# Side-chain replacements in a minibinder against biotin carboxyl carrier protein

The target was the bacterial biotin carboxyl carrier protein of acetyl-CoA carboxylase: MAASKIQSPLPGIFYRRPAPDQPNFKEVGDKIEAGDVIGLVEVMKTYTQIQSDVNGVITAFLVDNETSVTPGQVLAEIKT

The starting design was a 69-residue minibinder: SNLRWEELTEEEQEEFLDYAEEMVARFLRQMEKKGRRPSRRDIEKFMHFLEEMLEEYLEMIAERRRRQQ

Predicted complex (target, then binder):
Amino acid sequence: MAASKIQSPLPGIFYRRPAPDQPNFKEVGDKIEAGDVIGLVEVMKTYTQIQSDVNGVITAFLVDNETSVTPGQVLAEIKT
Amino acid sequence: SNLRWEELTEEEQEEFLDYAEEMVARFLRQMEKKGRRPSRRDIEKFMHFLEEMLEEYLEMIAERRRRQQ
Repeated sequence: MAASKIQSPLPGIFYRRPAPDQPNFKEVGDKIEAGDVIGLVEVMKTYTQIQSDVNGVITAFLVDNETSVTPGQVLAEIKT
Repeated sequence: SNLRWEELTEEEQEEFLDYAEEMVARFLRQMEKKGRRPSRRDIEKFMHFLEEMLEEYLEMIAERRRRQQ
């Protein structure tokens, strides 16, 4: 089974959703296409969308919503 | 970034320090919600996060200055 990892490119705060009162961008088990947004990383109050590079199915989110991350930290795993 | 902290303006230093204070408060609230005191590892990870944020901020400032030249 091939796997891909989505890593944070920047330090910041990871968000699973676009706003506190909205659903998560994706959930474990969702089908995902390249370019789909899976989360945000906030750097000094500026938000960067984190997109998948691949098509597949999300098998894990490794970082909770609103948790700090550093560069290279794995955010999600994708089965391709 | 080649920029050092002391090469930042007072306003730039205050901007980062205000952000850092907010991040400390957030960290402490997260520990309180989990019902425990921060461990040594929790503190080390948080300090590493702040170090990475400072480096990113310095690069952002350096990039702004290059564009204004």

The site combined a largely nonpolar surface, formed by the target's L10, P11, G12, I13, V43 and M44, with the charged K45 and E66 and the stretch from S68 to P71. Two binder helices lay across these strands and loops.

All structures and binding effects described here were computed rather than measured. Each trial made one replacement in the template, meaning the best design up to that point, and was judged against it.

## Trial 1: M53F

The binder's M53, in helix 2, touched the target's P11, V43 and M44. Replacing it with phenylalanine lowered predicted affinity. No reliable pose emerged, but a rigid ring may have been too bulky here.

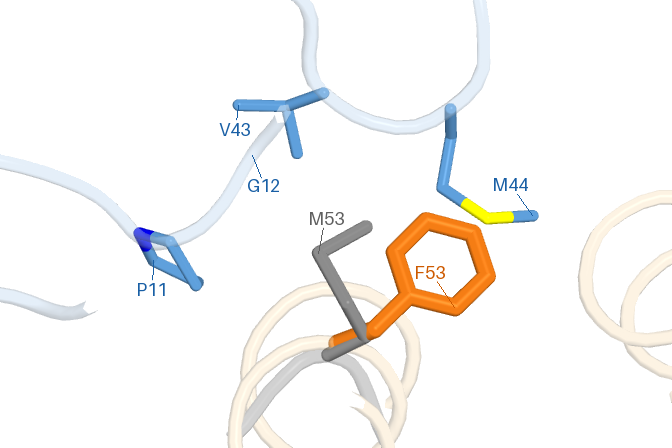
M53F laid onto the template's pose, with the old side chain gray, the new one orange and the target's P11, G12, V43 and M44 blue. These views use one predicted model apiece and draw its polar contacts as dashes; the description keeps to bonds found in a majority of the models.

## Trial 2: F49Q

In helix 2, the binder's F49 rested on the target's G12 and S68. When F49Q was introduced, the modelled complex was weaker. Its geometry was uncertain, though glutamine plausibly covered the exposed glycine backbone less well than a flat ring.

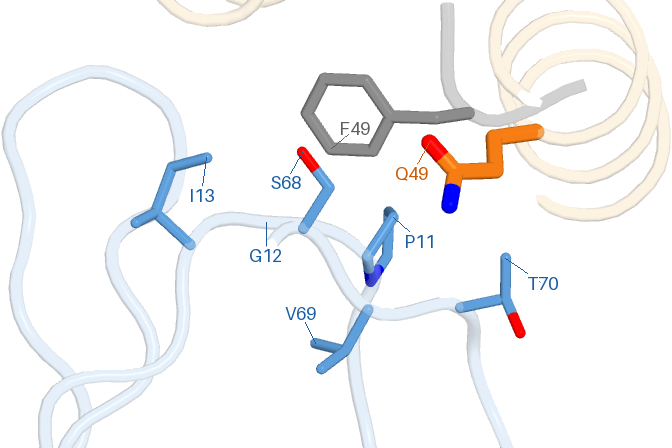
F49Q beside the target's G12 and S68.

## Trial 3: F49Y

F49Y added a hydroxyl to the same ring over the target's G12 and S68. With it introduced, predicted affinity fell. The binder could not be placed with confidence; perhaps this interface could not absorb the cost of partly burying a polar group.

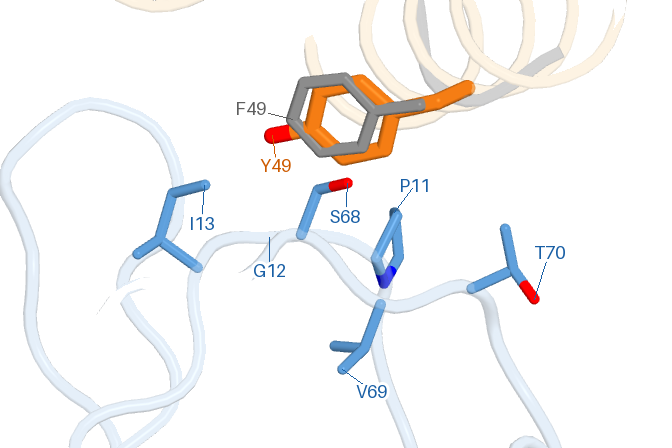
F49Y near the target's P11, G12 and S68.

## Trial 4: F49A

F49A removed the ring that met the target's G12 and S68. This reduced computed affinity. The pose was unresolved, but a methyl group probably left that surface poorly covered.

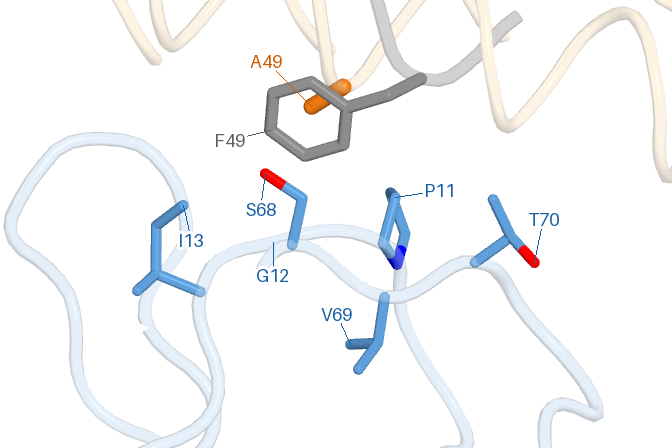
F49A with the target's G12, S68 and T70.

## Trial 5: M23T

The binder's M23, in helix 1, lay against the target's I13. With threonine there, the predicted complex was weaker. There was no dependable pose, although short, branched threonine may have lacked the reach and suited the helix less well.

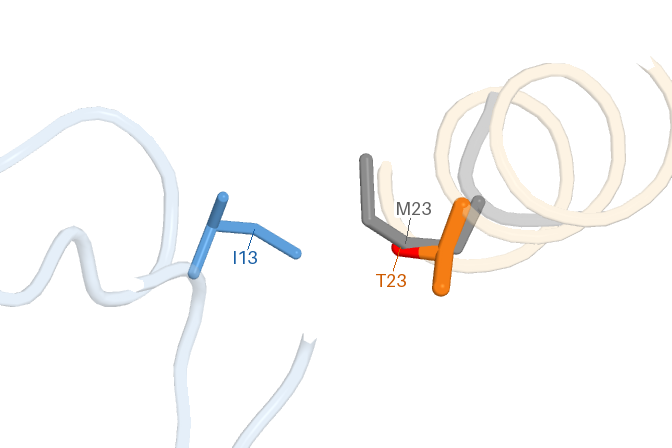
M23T laid onto the template's pose beside the target's I13.

## Trial 6: E56Y

The binder's E56, in helix 2, contacted the target's L10 and P11. With E56Y introduced, predicted affinity rose. Tyrosine kept both contacts and reached the target's V43, while the binder's M53 parted from the target's M44. A ring probably suited this nonpolar patch better than a carboxylate. This variant became the template.

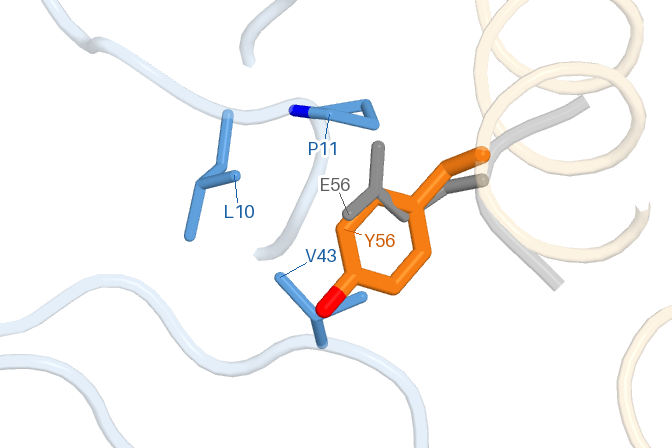
E56Y among the target's L10, P11 and V43.

## Trial 7: Y56D

Y56D exchanged the new tyrosine, lying on the target's L10, P11 and V43, for aspartate. It lowered predicted affinity sharply. No trustworthy pose remained, consistent with a short, charged side chain matching this patch badly.

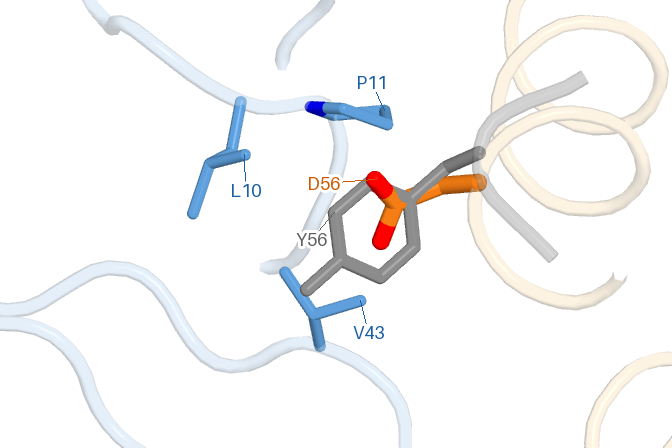
Y56D facing the target's L10, P11 and V43.

## Trial 8: Y57F

The binder's neighbouring Y57 leaned on the target's M44. When Y57F was introduced, the modelled complex was about as tight. Phenylalanine preserved the contact, suggesting that the hydroxyl added little. The template kept tyrosine.

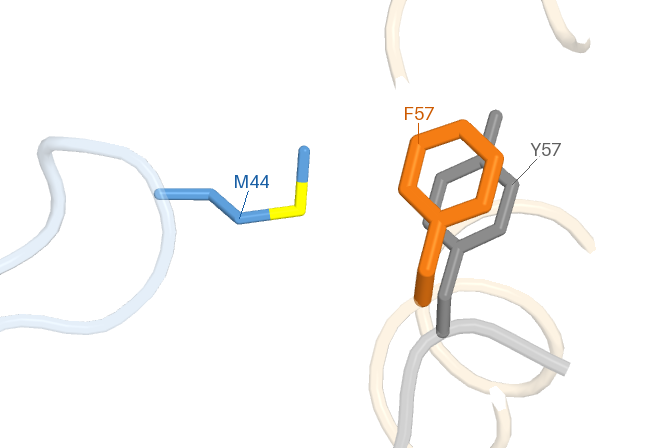
Y57F next to the target's M44.

## Trial 9: M53L

The binder's M53 now touched the target's P11 and V43. With M53L introduced, predicted affinity rose greatly. Leucine only grazed those residues, so its own contacts did not explain the gain. In helix 1, however, the binder's E15 met the target's M44, and the binder's Y19 gained contact with the target's V43 and a hydrogen bond to the backbone of its M44. Compact, helix-favoring leucine may have let the helices settle better than methionine or phenylalanine did. M53L was carried forward.

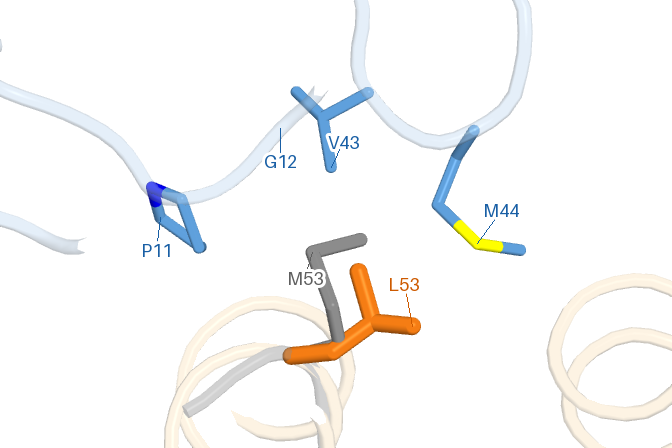
M53L near the target's P11, V43 and M44.

## Trial 10: E22D

In helix 1, the binder's E22 formed a salt bridge with the target's K45. Shortening it to aspartate left predicted affinity essentially unchanged. The bridge vanished, as did contacts from the binder's Y19 to the target's K45 and a salt bridge from the binder's R26 to the target's E66. These interactions apparently contributed little on balance, and the template kept E22.

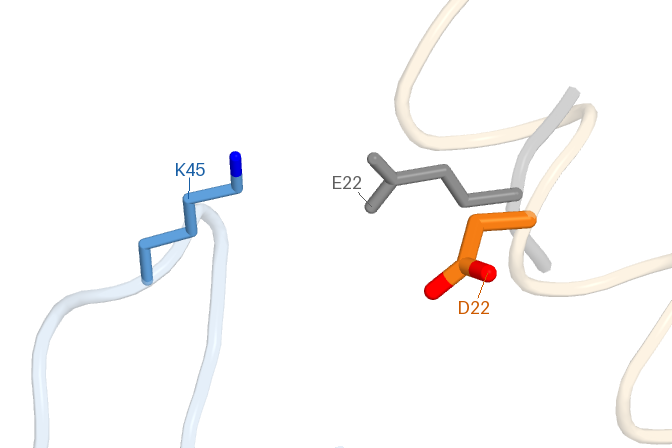
E22D opposite the target's K45.

## Trial 11: R26H

The binder's R26, in helix 1, touched the target's I13 and held its E66 by a salt bridge and a backbone hydrogen bond. When R26H was introduced, the predicted complex was tighter. Histidine kept the I13 contact and hydrogen bond, and lay against E66. The binder's K33 took over the salt bridge, while its Q30 lost a bond to the E66 backbone and its Y19 left the target's V43. The compact ring may have fitted more closely while lysine supplied the charge. R26H joined the template.

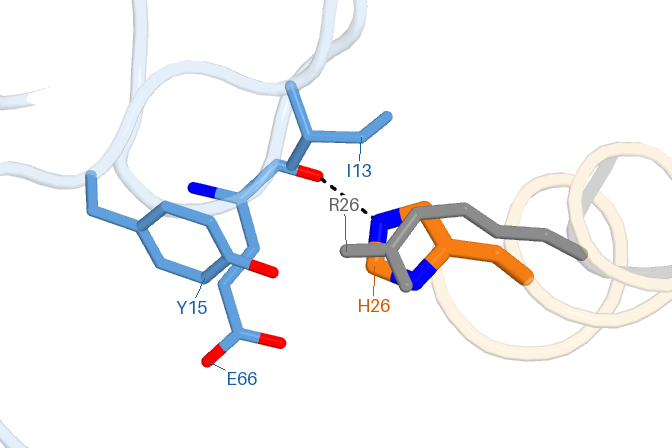
R26H with the target's I13, Y15 and E66.

## Trial 12: F49A

In this template, the binder's F49 covered the target's P11, G12 and S68. With alanine in its place, computed affinity fell steeply. Alanine merely brushed the target's S68, V69 and T70. The binder's Y19 moved its hydrogen bond to the backbone of the target's E42, whose like charge the binder's E22 now approached, and the binder's H26 lost its hydrogen bond. The ring therefore seemed to help seat both helices.

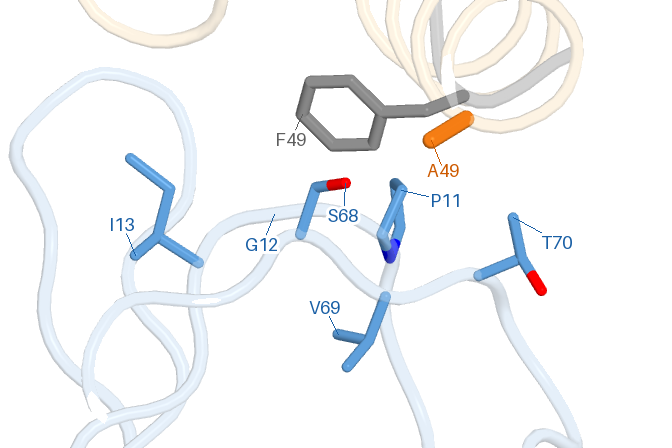
F49A beside the target's G12, S68, V69 and T70.

## Trial 13: F49Y

F49Y placed tyrosine where phenylalanine met the target's P11, G12 and S68. It kept predicted affinity about level. Those contacts survived, although the binder's Y56 left the target's M44. This template perhaps accommodated the hydroxyl better than the starting design had, but F49 was retained.

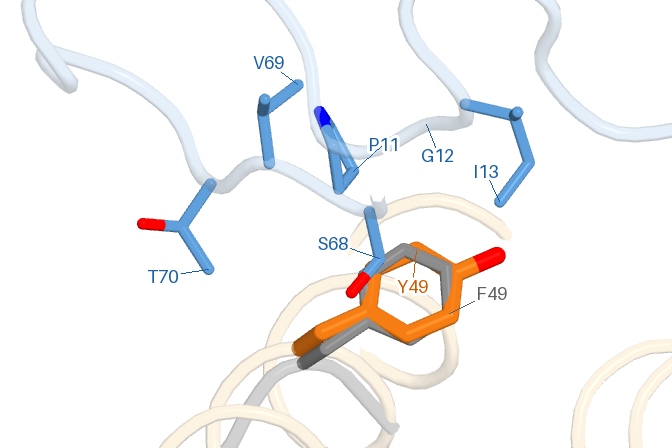
F49Y over the target's P11, G12 and S68.

## Trial 14: Y19L

The binder's Y19 touched the target's M44 and K45 and hydrogen-bonded to the M44 backbone. When Y19L was introduced, modelled binding was scarcely different. Leucine retained only the side-on contact with M44; meanwhile, the binder's L53 reached the target's P11 and the binder's Y56 left M44. Nonpolar contact apparently sufficed here. The template kept Y19.

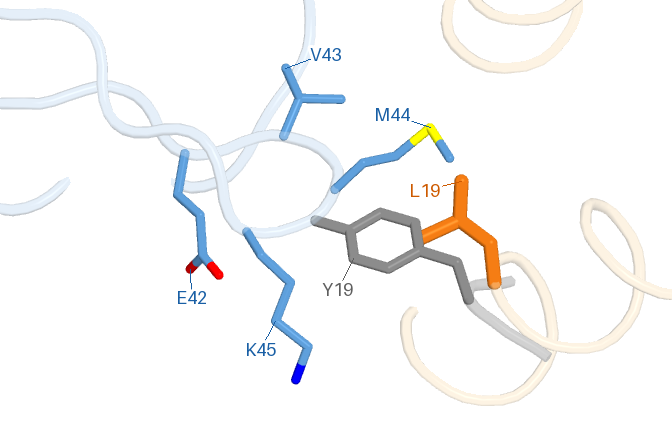
Y19L alongside the target's V43, M44 and K45.

## Trial 15: E52Q

The binder's E52, in helix 2, lay along the target's T70 and P71. With E52Q introduced, predicted affinity held steady. Glutamine made the same contacts, implying that the charge was dispensable. E52 stayed in the template.

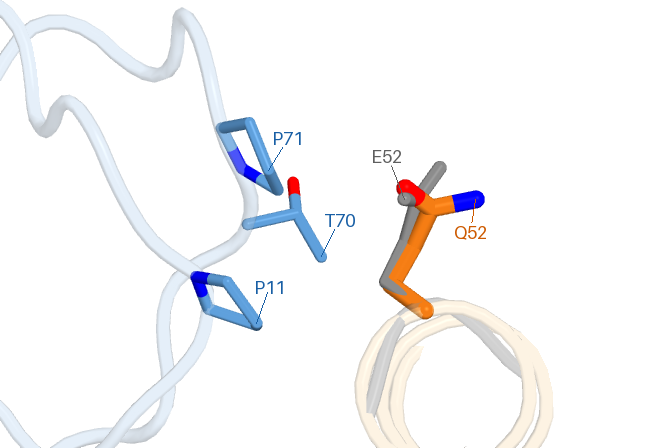
E52Q near the target's T70 and P71.

## Trial 16: F49Q

F49Q substituted an amide for the ring covering the target's P11, G12 and S68. It greatly lowered predicted affinity. Glutamine hydrogen-bonded to the target's S68 and touched its T70 but abandoned its P11 and G12, and the binder's Y19 and Y56 also lost contacts. The new bond probably could not replace broad aromatic coverage.

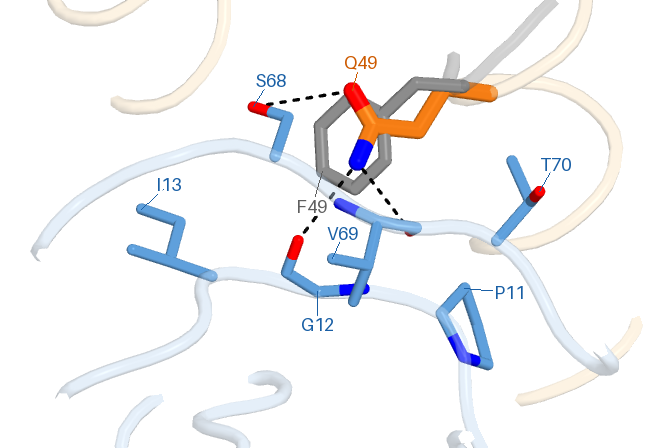
F49Q with the target's P11, G12, S68 and T70.

## Trial 17: H48Y

The binder's H48, in helix 2, touched the target's T70. When H48Y was introduced, the predicted complex was about as tight as before. Tyrosine found no further partner, which may explain why its size made little difference. The template kept H48.

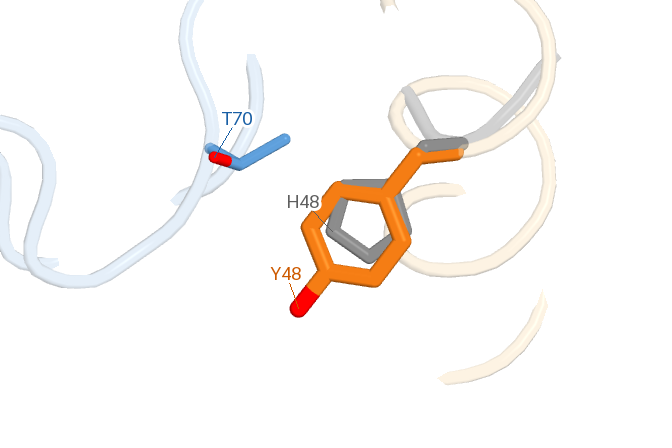
H48Y beside the target's T70.

## The design carrying R26H, M53L and E56Y

The best design, from trial 11, was predicted to bind far more tightly than the start, with a confidently modelled interface: SNLRWEELTEEEQEEFLDYAEEMVAHFLRQMEKKGRRPSRRDIEKFMHFLEELLEYYLEMIAERRRRQQ

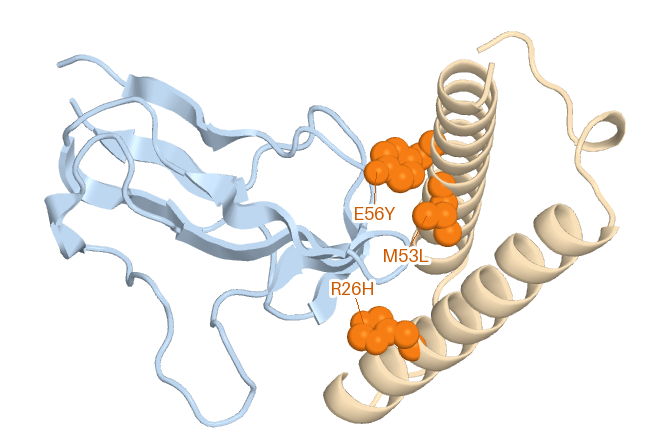
The whole final complex, with the target pale blue, the binder pale orange and the side chains changed by R26H, M53L and E56Y as orange spheres.

## What this target wants from a binder

The predictions favored two aromatic anchors on binder helix 2: phenylalanine at 49, over the target's P11, G12 and S68, and tyrosine at 56, against its L10, P11 and V43. Between them, position 53 did best with compact leucine. On binder helix 1, they favored methionine at 23 beside the target's I13 and histidine at 26, bonded to the backbone of its E66. The binder's K33 and K34 paired with the target's E66 and D64, though neither lysine was varied.

Binder positions 19, 22, 48, 52 and 57 each tolerated the one replacement tried. The predictions disfavored alanine or glutamine at 49, acidic residues at 56, phenylalanine at 53 and threonine at 23, and accepted tyrosine at 49 only in the later template.